# Fitting a nanobody to an ArsR-type protein

How does a binder grip a surface where oily side chains sit beside polar groups that already have water for a partner? That is the problem posed by a mostly helical site on an HTH arsR-type domain-containing protein from Entotheonella. Our binder is a 122-residue nanobody. Every structure and binding effect here is computed, not measured.

Target sequence: MKPIVDLIETETLPRYSDAFKALGHPARLQIFFFLVTKGAEGGNVSEIKAHVGIPDSTLSHHLETLRHAQLLHSDKQQQWIYYRVNVEMTNDLVRLLTACC

Starting nanobody: QVQLQESGGGSVQAGGSLKLSCAASGRTSGIIEMGWFRQAPGQDREFVATIILGFLTVYADSVKGRFTISRDNAKNTGYLQMNSLKPEDTAVYYCAATENILLRKPEDADYWGQGTQVTVSS

A model of the two together, with the target as the first chain:
């Protein structure tokens, strides 16, 4: 059982900090929220590109940034790469931000 | 615990509109996603719409363009505006909520309302 809402655990702060830094870009916010609406199945690169409308090389960089920050998972289904929201990390971040209330 | 109470159901002729409300009470600060399911007689509960974090919306294909989901976080109340109603929309409508970000199937819900009847006559 974790979300970690206890901020005295210093081992978890860099992970959350990296996630917030990755979300601190308009295109990455658009990608992330789009993938939240796609649910557990996520979306492939073509679907993401159609939604956000940015060049392929830029999109690839943003997806890697989000994946490295543990906000997205990727997996290969047949010949397609799908991205989906890391549900556990997302829940942890929401709970972290709302724990005061 | 969280309690959900639906209201706004009723009877309407085809082409009409209804607005459903779902009031949440209790320990509501943990709710990430609220949504609506419906169940027609002899059918399984089916997904209708959900609102995530108060602003991201997802709709079943059968209701897109006709239904609008919204949430008033200050009142802990969700709404489902149903326009251009059809006889096939007749069902008991259930409010659902979860403490996780994905609410697409009945088993995803942590909390359920009692249901409110919507009847659309031809």

Numbering is sequential along each chain, not by an antibody scheme. Of the nanobody's binding loops, CDR1 starts near target N91 and V94, CDR2 lies mainly against target F33, V36 and T37, and CDR3 spans the target's G39–A40 loop and the helix bearing V87. Each round tests a mutation on the incumbent, the best design so far.

## CDR3 at the target's loop

### Round 1

Problem: Binder L102 rests against target G39, A40 and V87. Does L102F weaken binding?

Solution: No, it is predicted to strengthen it. Phenylalanine keeps those partners and adds target V36, which binder I101 now reaches too. The broader ring probably fills this space better. L102F joins the incumbent.

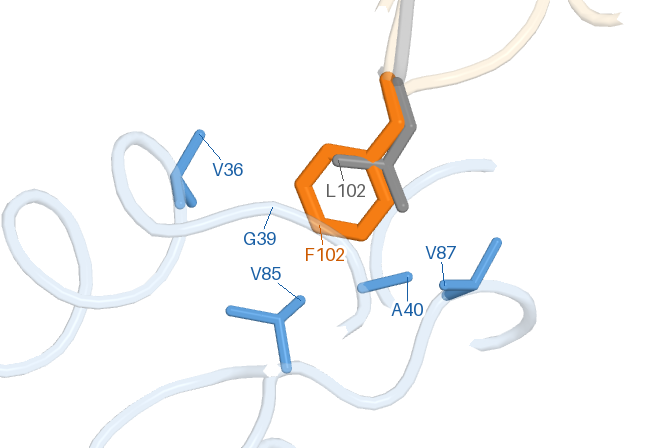
L102F beside target V36, G39, A40 and V87, with the old side chain gray, the new one orange and target residues blue. In every panel, a dashed line is a polar contact in that particular model; the text counts only contacts that most of the models share.

### Round 2

Problem: Binder R104 hydrogen-bonds to the backbone of target V36 and T37. What does R104G do to the strength of the complex?

Solution: It weakens the modelled complex, so R104 stays. Glycine makes no lasting contact. Backbone carbonyls near a helix's end often need hydrogen-bond donors, which arginine likely supplies.

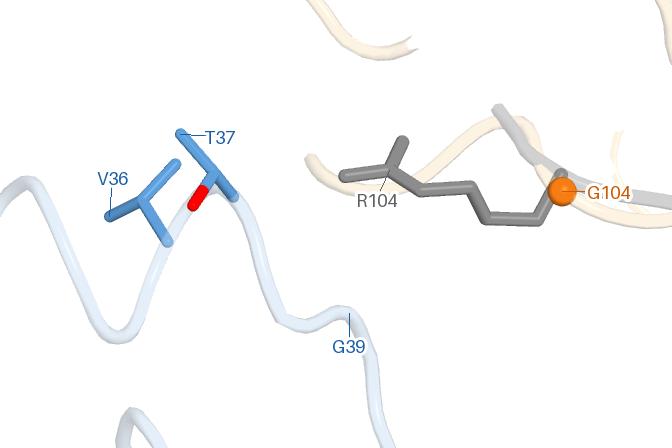
R104G near target V36, T37 and G39.

## Along the target's helices

### Round 3

Problem: Binder L56, in CDR2, touches target F33, V36 and T37. Does L56Y leave affinity intact?

Solution: No, predicted affinity drops sharply, and L56 stays. Tyrosine retains only target F33, and binder F55 loses its hold on that residue. The long, rigid ring may not fit leucine's space.

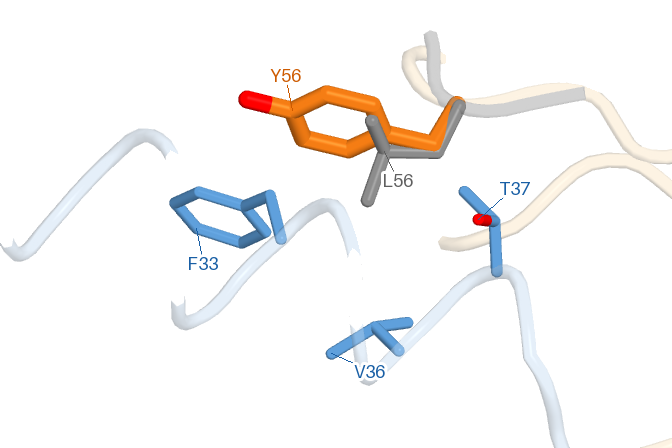
L56Y beside target F33, V36 and T37.

### Round 4

Problem: Binder E99, in CDR3, hydrogen-bonds through its backbone to target R95. Does E99W lose or gain affinity relative to the incumbent?

Solution: Neither: predicted affinity is about the same, and E99 stays. The backbone bond survives, plausibly because it needs no particular side chain. Tryptophan also meets target M1, without evident benefit.

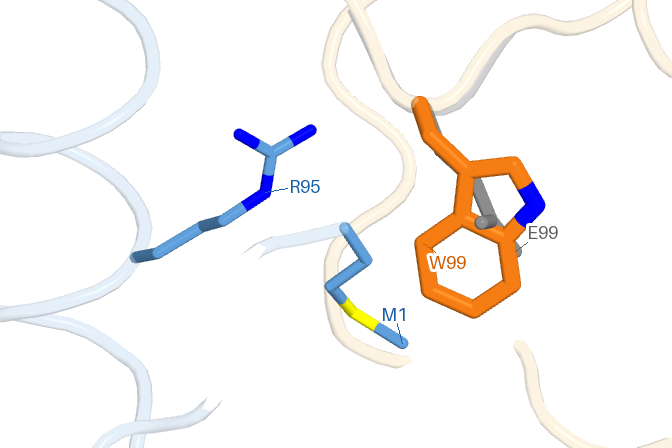
E99W with target M1 and R95.

### Round 5

Problem: Back in CDR2, binder L56 spans target F33, V36 and T37. How does L56V affect the thermodynamic favourability of binding?

Solution: Computed favourability falls steeply, so L56 remains. Valine reaches only target F33. Since a smaller and a larger replacement both forfeit target V36 and T37, leucine's particular shape seems to matter.

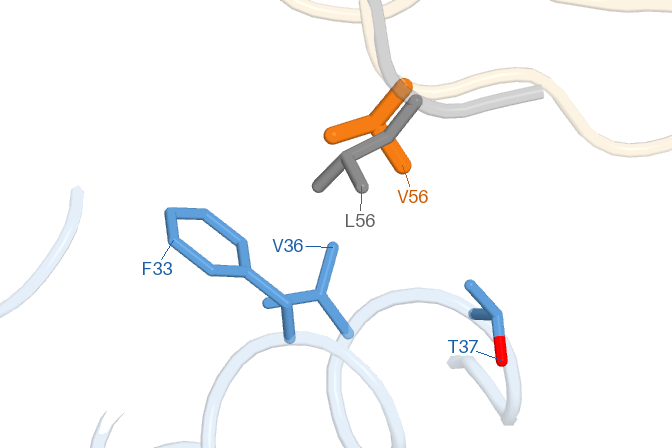
L56V beside target F33, V36 and T37.

### Round 6

Problem: Binder V58, also in CDR2, leans on target T37. Does V58L favour or disfavour binding?

Solution: It strongly disfavours predicted binding, and V58 is kept. Leucine only grazes target T37. Binder I32 gains contact with target N91, while binder N100 loses its hydrogen bond to target R95. The extra length may shift how the nanobody sits.

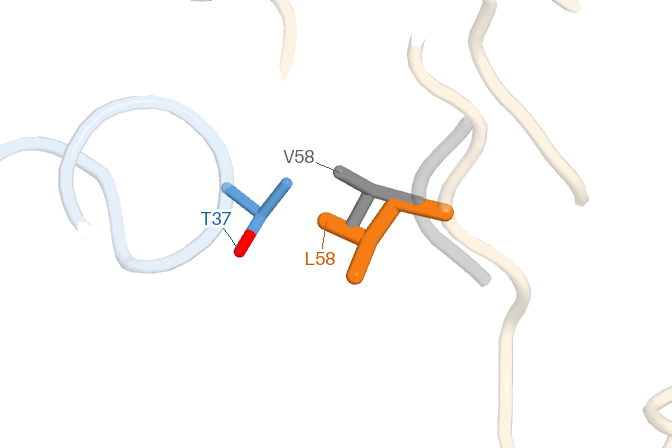
V58L next to target T37.

### Round 7

Problem: Binder S29, in CDR1, just brushes target C101. Does S29I weaken binding?

Solution: No, modelled binding strengthens. Isoleucine settles against target C101, although binder L53 loosens from target V94. A larger nonpolar side chain probably suits cysteine's fairly hydrophobic surface. The incumbent now carries S29I and L102F.

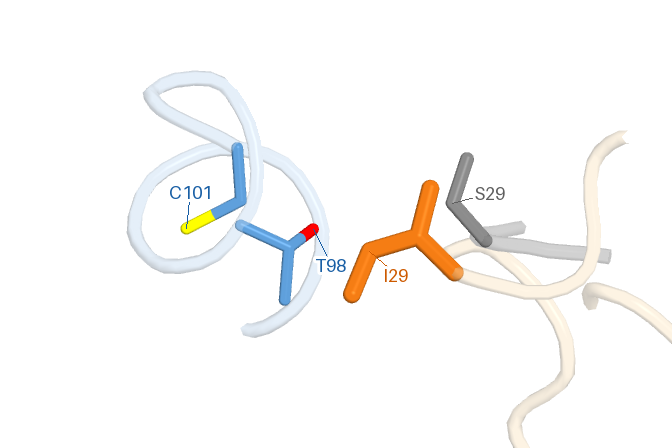
S29I near target T98 and C101.

## Around target F33 and V36

### Round 8

Problem: Binder F102 contacts target V36, G39, A40 and V87. What does the reversion F102L do to the strength of the complex?

Solution: It weakens the predicted complex, so F102 stays. Leucine gives up target V36 and keeps the rest, supporting the idea that the ring earns its place through reach.

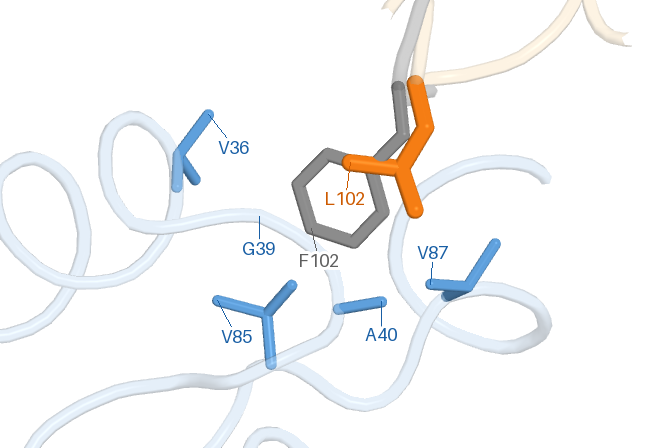
F102L among target V36, G39, A40 and V87.

### Round 9

Problem: Binder F55, in CDR2, lies against target F33. Does F55Q leave affinity intact?

Solution: No, computed affinity drops, and F55 is retained. Glutamine finds no stable partner, though binder L53 regains target V94. Losing the contact between aromatic rings is the likely cost.

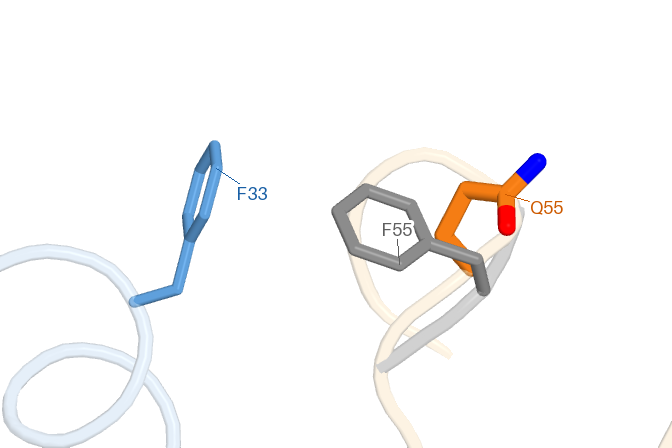
F55Q beside target F33.

### Round 10

Problem: Binder L53, in CDR2, only skims target V94 in the incumbent. Does L53F lose or gain affinity?

Solution: It gains predicted affinity. Phenylalanine engages target F33 and V36, and binder I29 picks up target T98. The ring apparently brings an underused position into the hydrophobic cluster. L53F joins the incumbent.

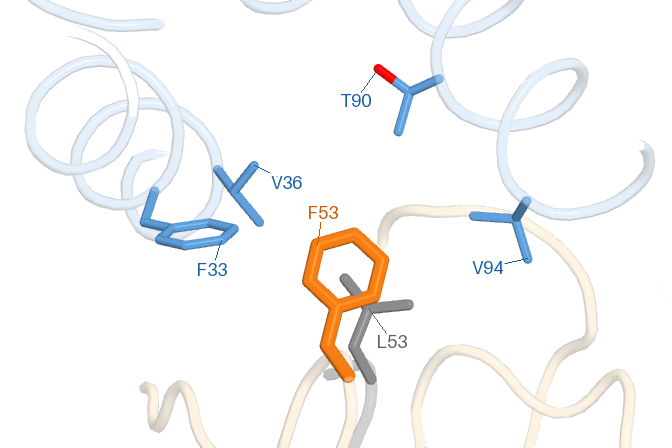
L53F with target F33, V36, T90 and V94.

## CDR3 between target V36 and V87

### Round 11

Problem: Binder I101 nestles among target V36, V87 and T90, its backbone hydrogen-bonded to target N91. How does I101Y affect the thermodynamic favourability of binding?

Solution: Predicted favourability goes down a long way, so I101 stays. Tyrosine keeps those contacts, touches target V85 and hydrogen-bonds to the backbone of target V36, while binder R104 loses its bond there. The contacts alone don't explain so large a loss; crowding or competition with arginine may contribute.

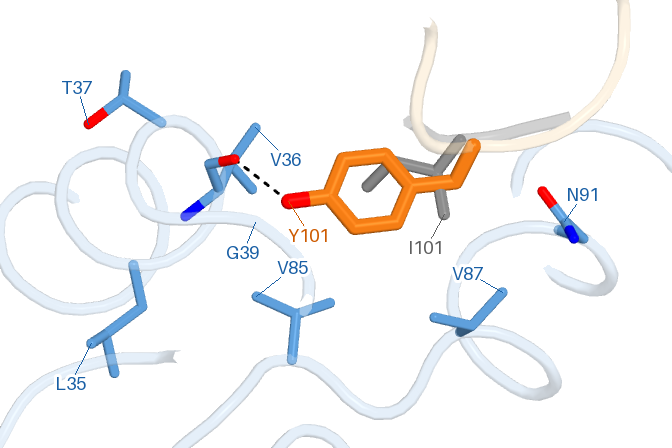
I101Y among target V36, V85, V87 and N91.

### Round 12

Problem: Binder F102 covers target V36, G39, A40 and V87. Does F102G favour or disfavour binding?

Solution: It heavily disfavours modelled binding, and F102 remains. Glycine holds none of those partners, and binder R104 loses its bond to target V36, though binder N100 gains packing against target N91. Removing the ring probably leaves a gap and loosens the loop.

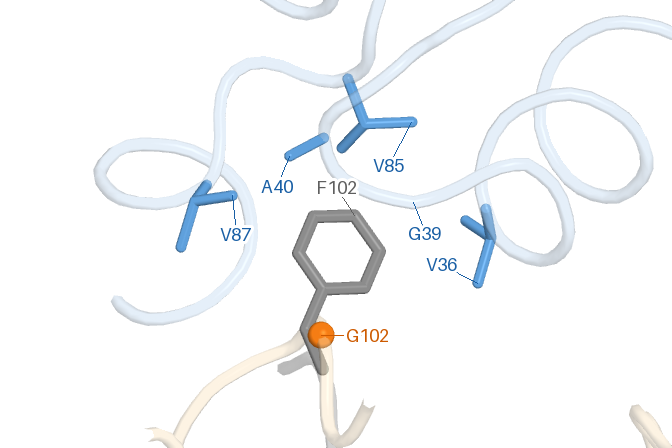
F102G with target V36, G39, A40 and V87.

## The target's helix from F33 to T37

### Round 13

Problem: Binder F53 sits against target F33 and V36. Does F53H weaken binding?

Solution: Yes, predicted binding weakens greatly, so F53 stays. Histidine merely brushes target V94. Binder I29 loses target T98, binder I52 loses target V36, and binder R104 loses its bond to target T37, while binder N100 settles against target N91. A smaller, more polar ring seems a poor match for this oily patch.

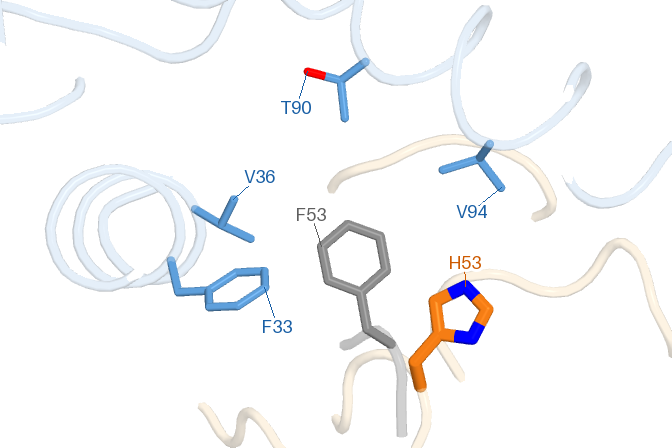
F53H near target F33, V36, T90 and V94.

### Round 14

Problem: Starting again from binder F53 against target F33 and V36, what does F53T do to the strength of the complex?

Solution: It severely weakens the computed complex, and F53 is kept. Threonine has no persistent contact, and binder I29 again loses target T98. With leucine and histidine also trailing phenylalanine, this position appears to need both size and hydrophobicity.

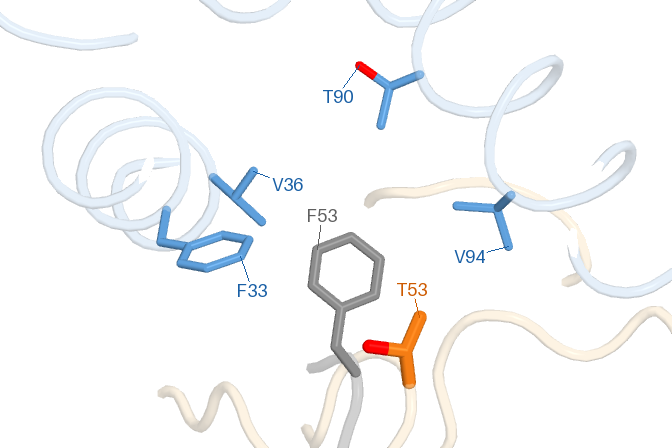
F53T near target F33, V36, T90 and V94.

### Round 15

Problem: Binder R104, in CDR3, hydrogen-bonds to the target backbone at V36 and T37. Does R104I leave affinity intact?

Solution: No, expected affinity drops, so R104 remains. Isoleucine, like glycine, fails to engage the target. Neither has a side-chain donor, which suggests that bulk cannot replace arginine's hydrogen bonding.

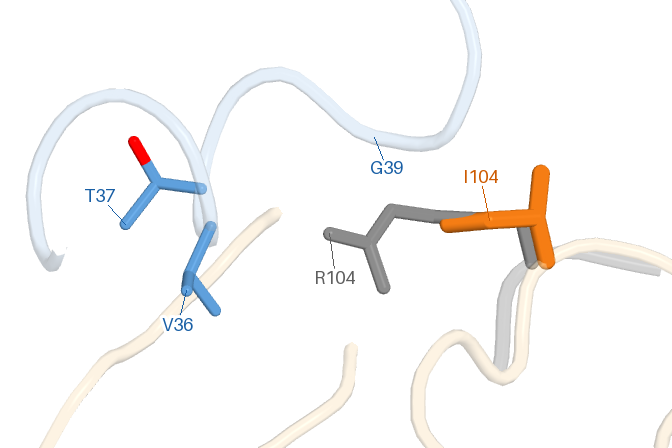
R104I beside target V36, T37 and G39.

### Round 16

Problem: Binder I52, in CDR2, touches target V36. Does I52K lose or gain affinity relative to the incumbent?

Solution: It loses a great deal of predicted affinity, and I52 stays. The variant cannot be placed reliably on the target, so its contacts are unknown. Burying a charge against valine is a plausible cause.

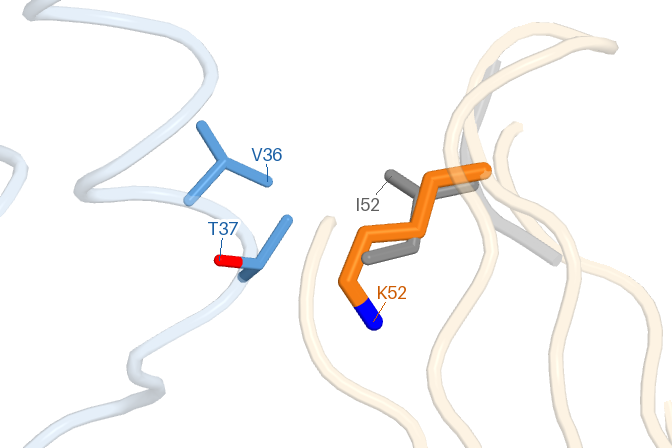
I52K with target V36 and T37.

## The whole interface

The best design combines S29I, L53F and L102F. It is predicted to bind far better than the starting nanobody, and its interface is modelled with confidence.

Final nanobody: QVQLQESGGGSVQAGGSLKLSCAASGRTIGIIEMGWFRQAPGQDREFVATIIFGFLTVYADSVKGRFTISRDNAKNTGYLQMNSLKPEDTAVYYCAATENIFLRKPEDADYWGQGTQVTVSS

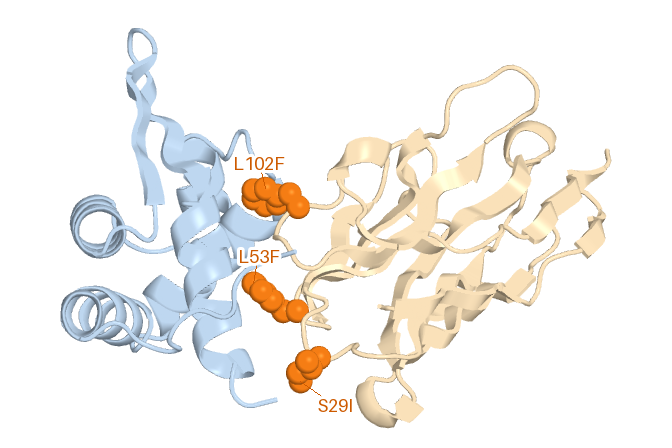
The final complex, with the target pale blue, the binder pale orange and the side chains changed by S29I, L53F and L102F as orange spheres.

What does this target want? The predictions favour closely fitted hydrophobic cover around target F33, V36 and V87. On the binder, that means phenylalanine at 53, 55 and 102, supported by aliphatic I52, L56, V58 and I101. They also favour isoleucine at binder position 29, which ends up against target T98.

Hydrogen bonds complete the modelled interface. Binder R104 reaches the target backbone at V36 and T37, the backbone of binder I101 meets target N91, and binder N100, never mutated here, bonds to target N91 and R95.

The predictions argue against swapping the binder's rings for smaller or polar side chains, putting lysine at 52, or removing the donor at 104. They also caution against bulk for its own sake: tyrosine at 56 or 101 and leucine at 58 fare badly, as does shrinking 56 to valine. At those positions, they favour the aliphatic shapes already in place.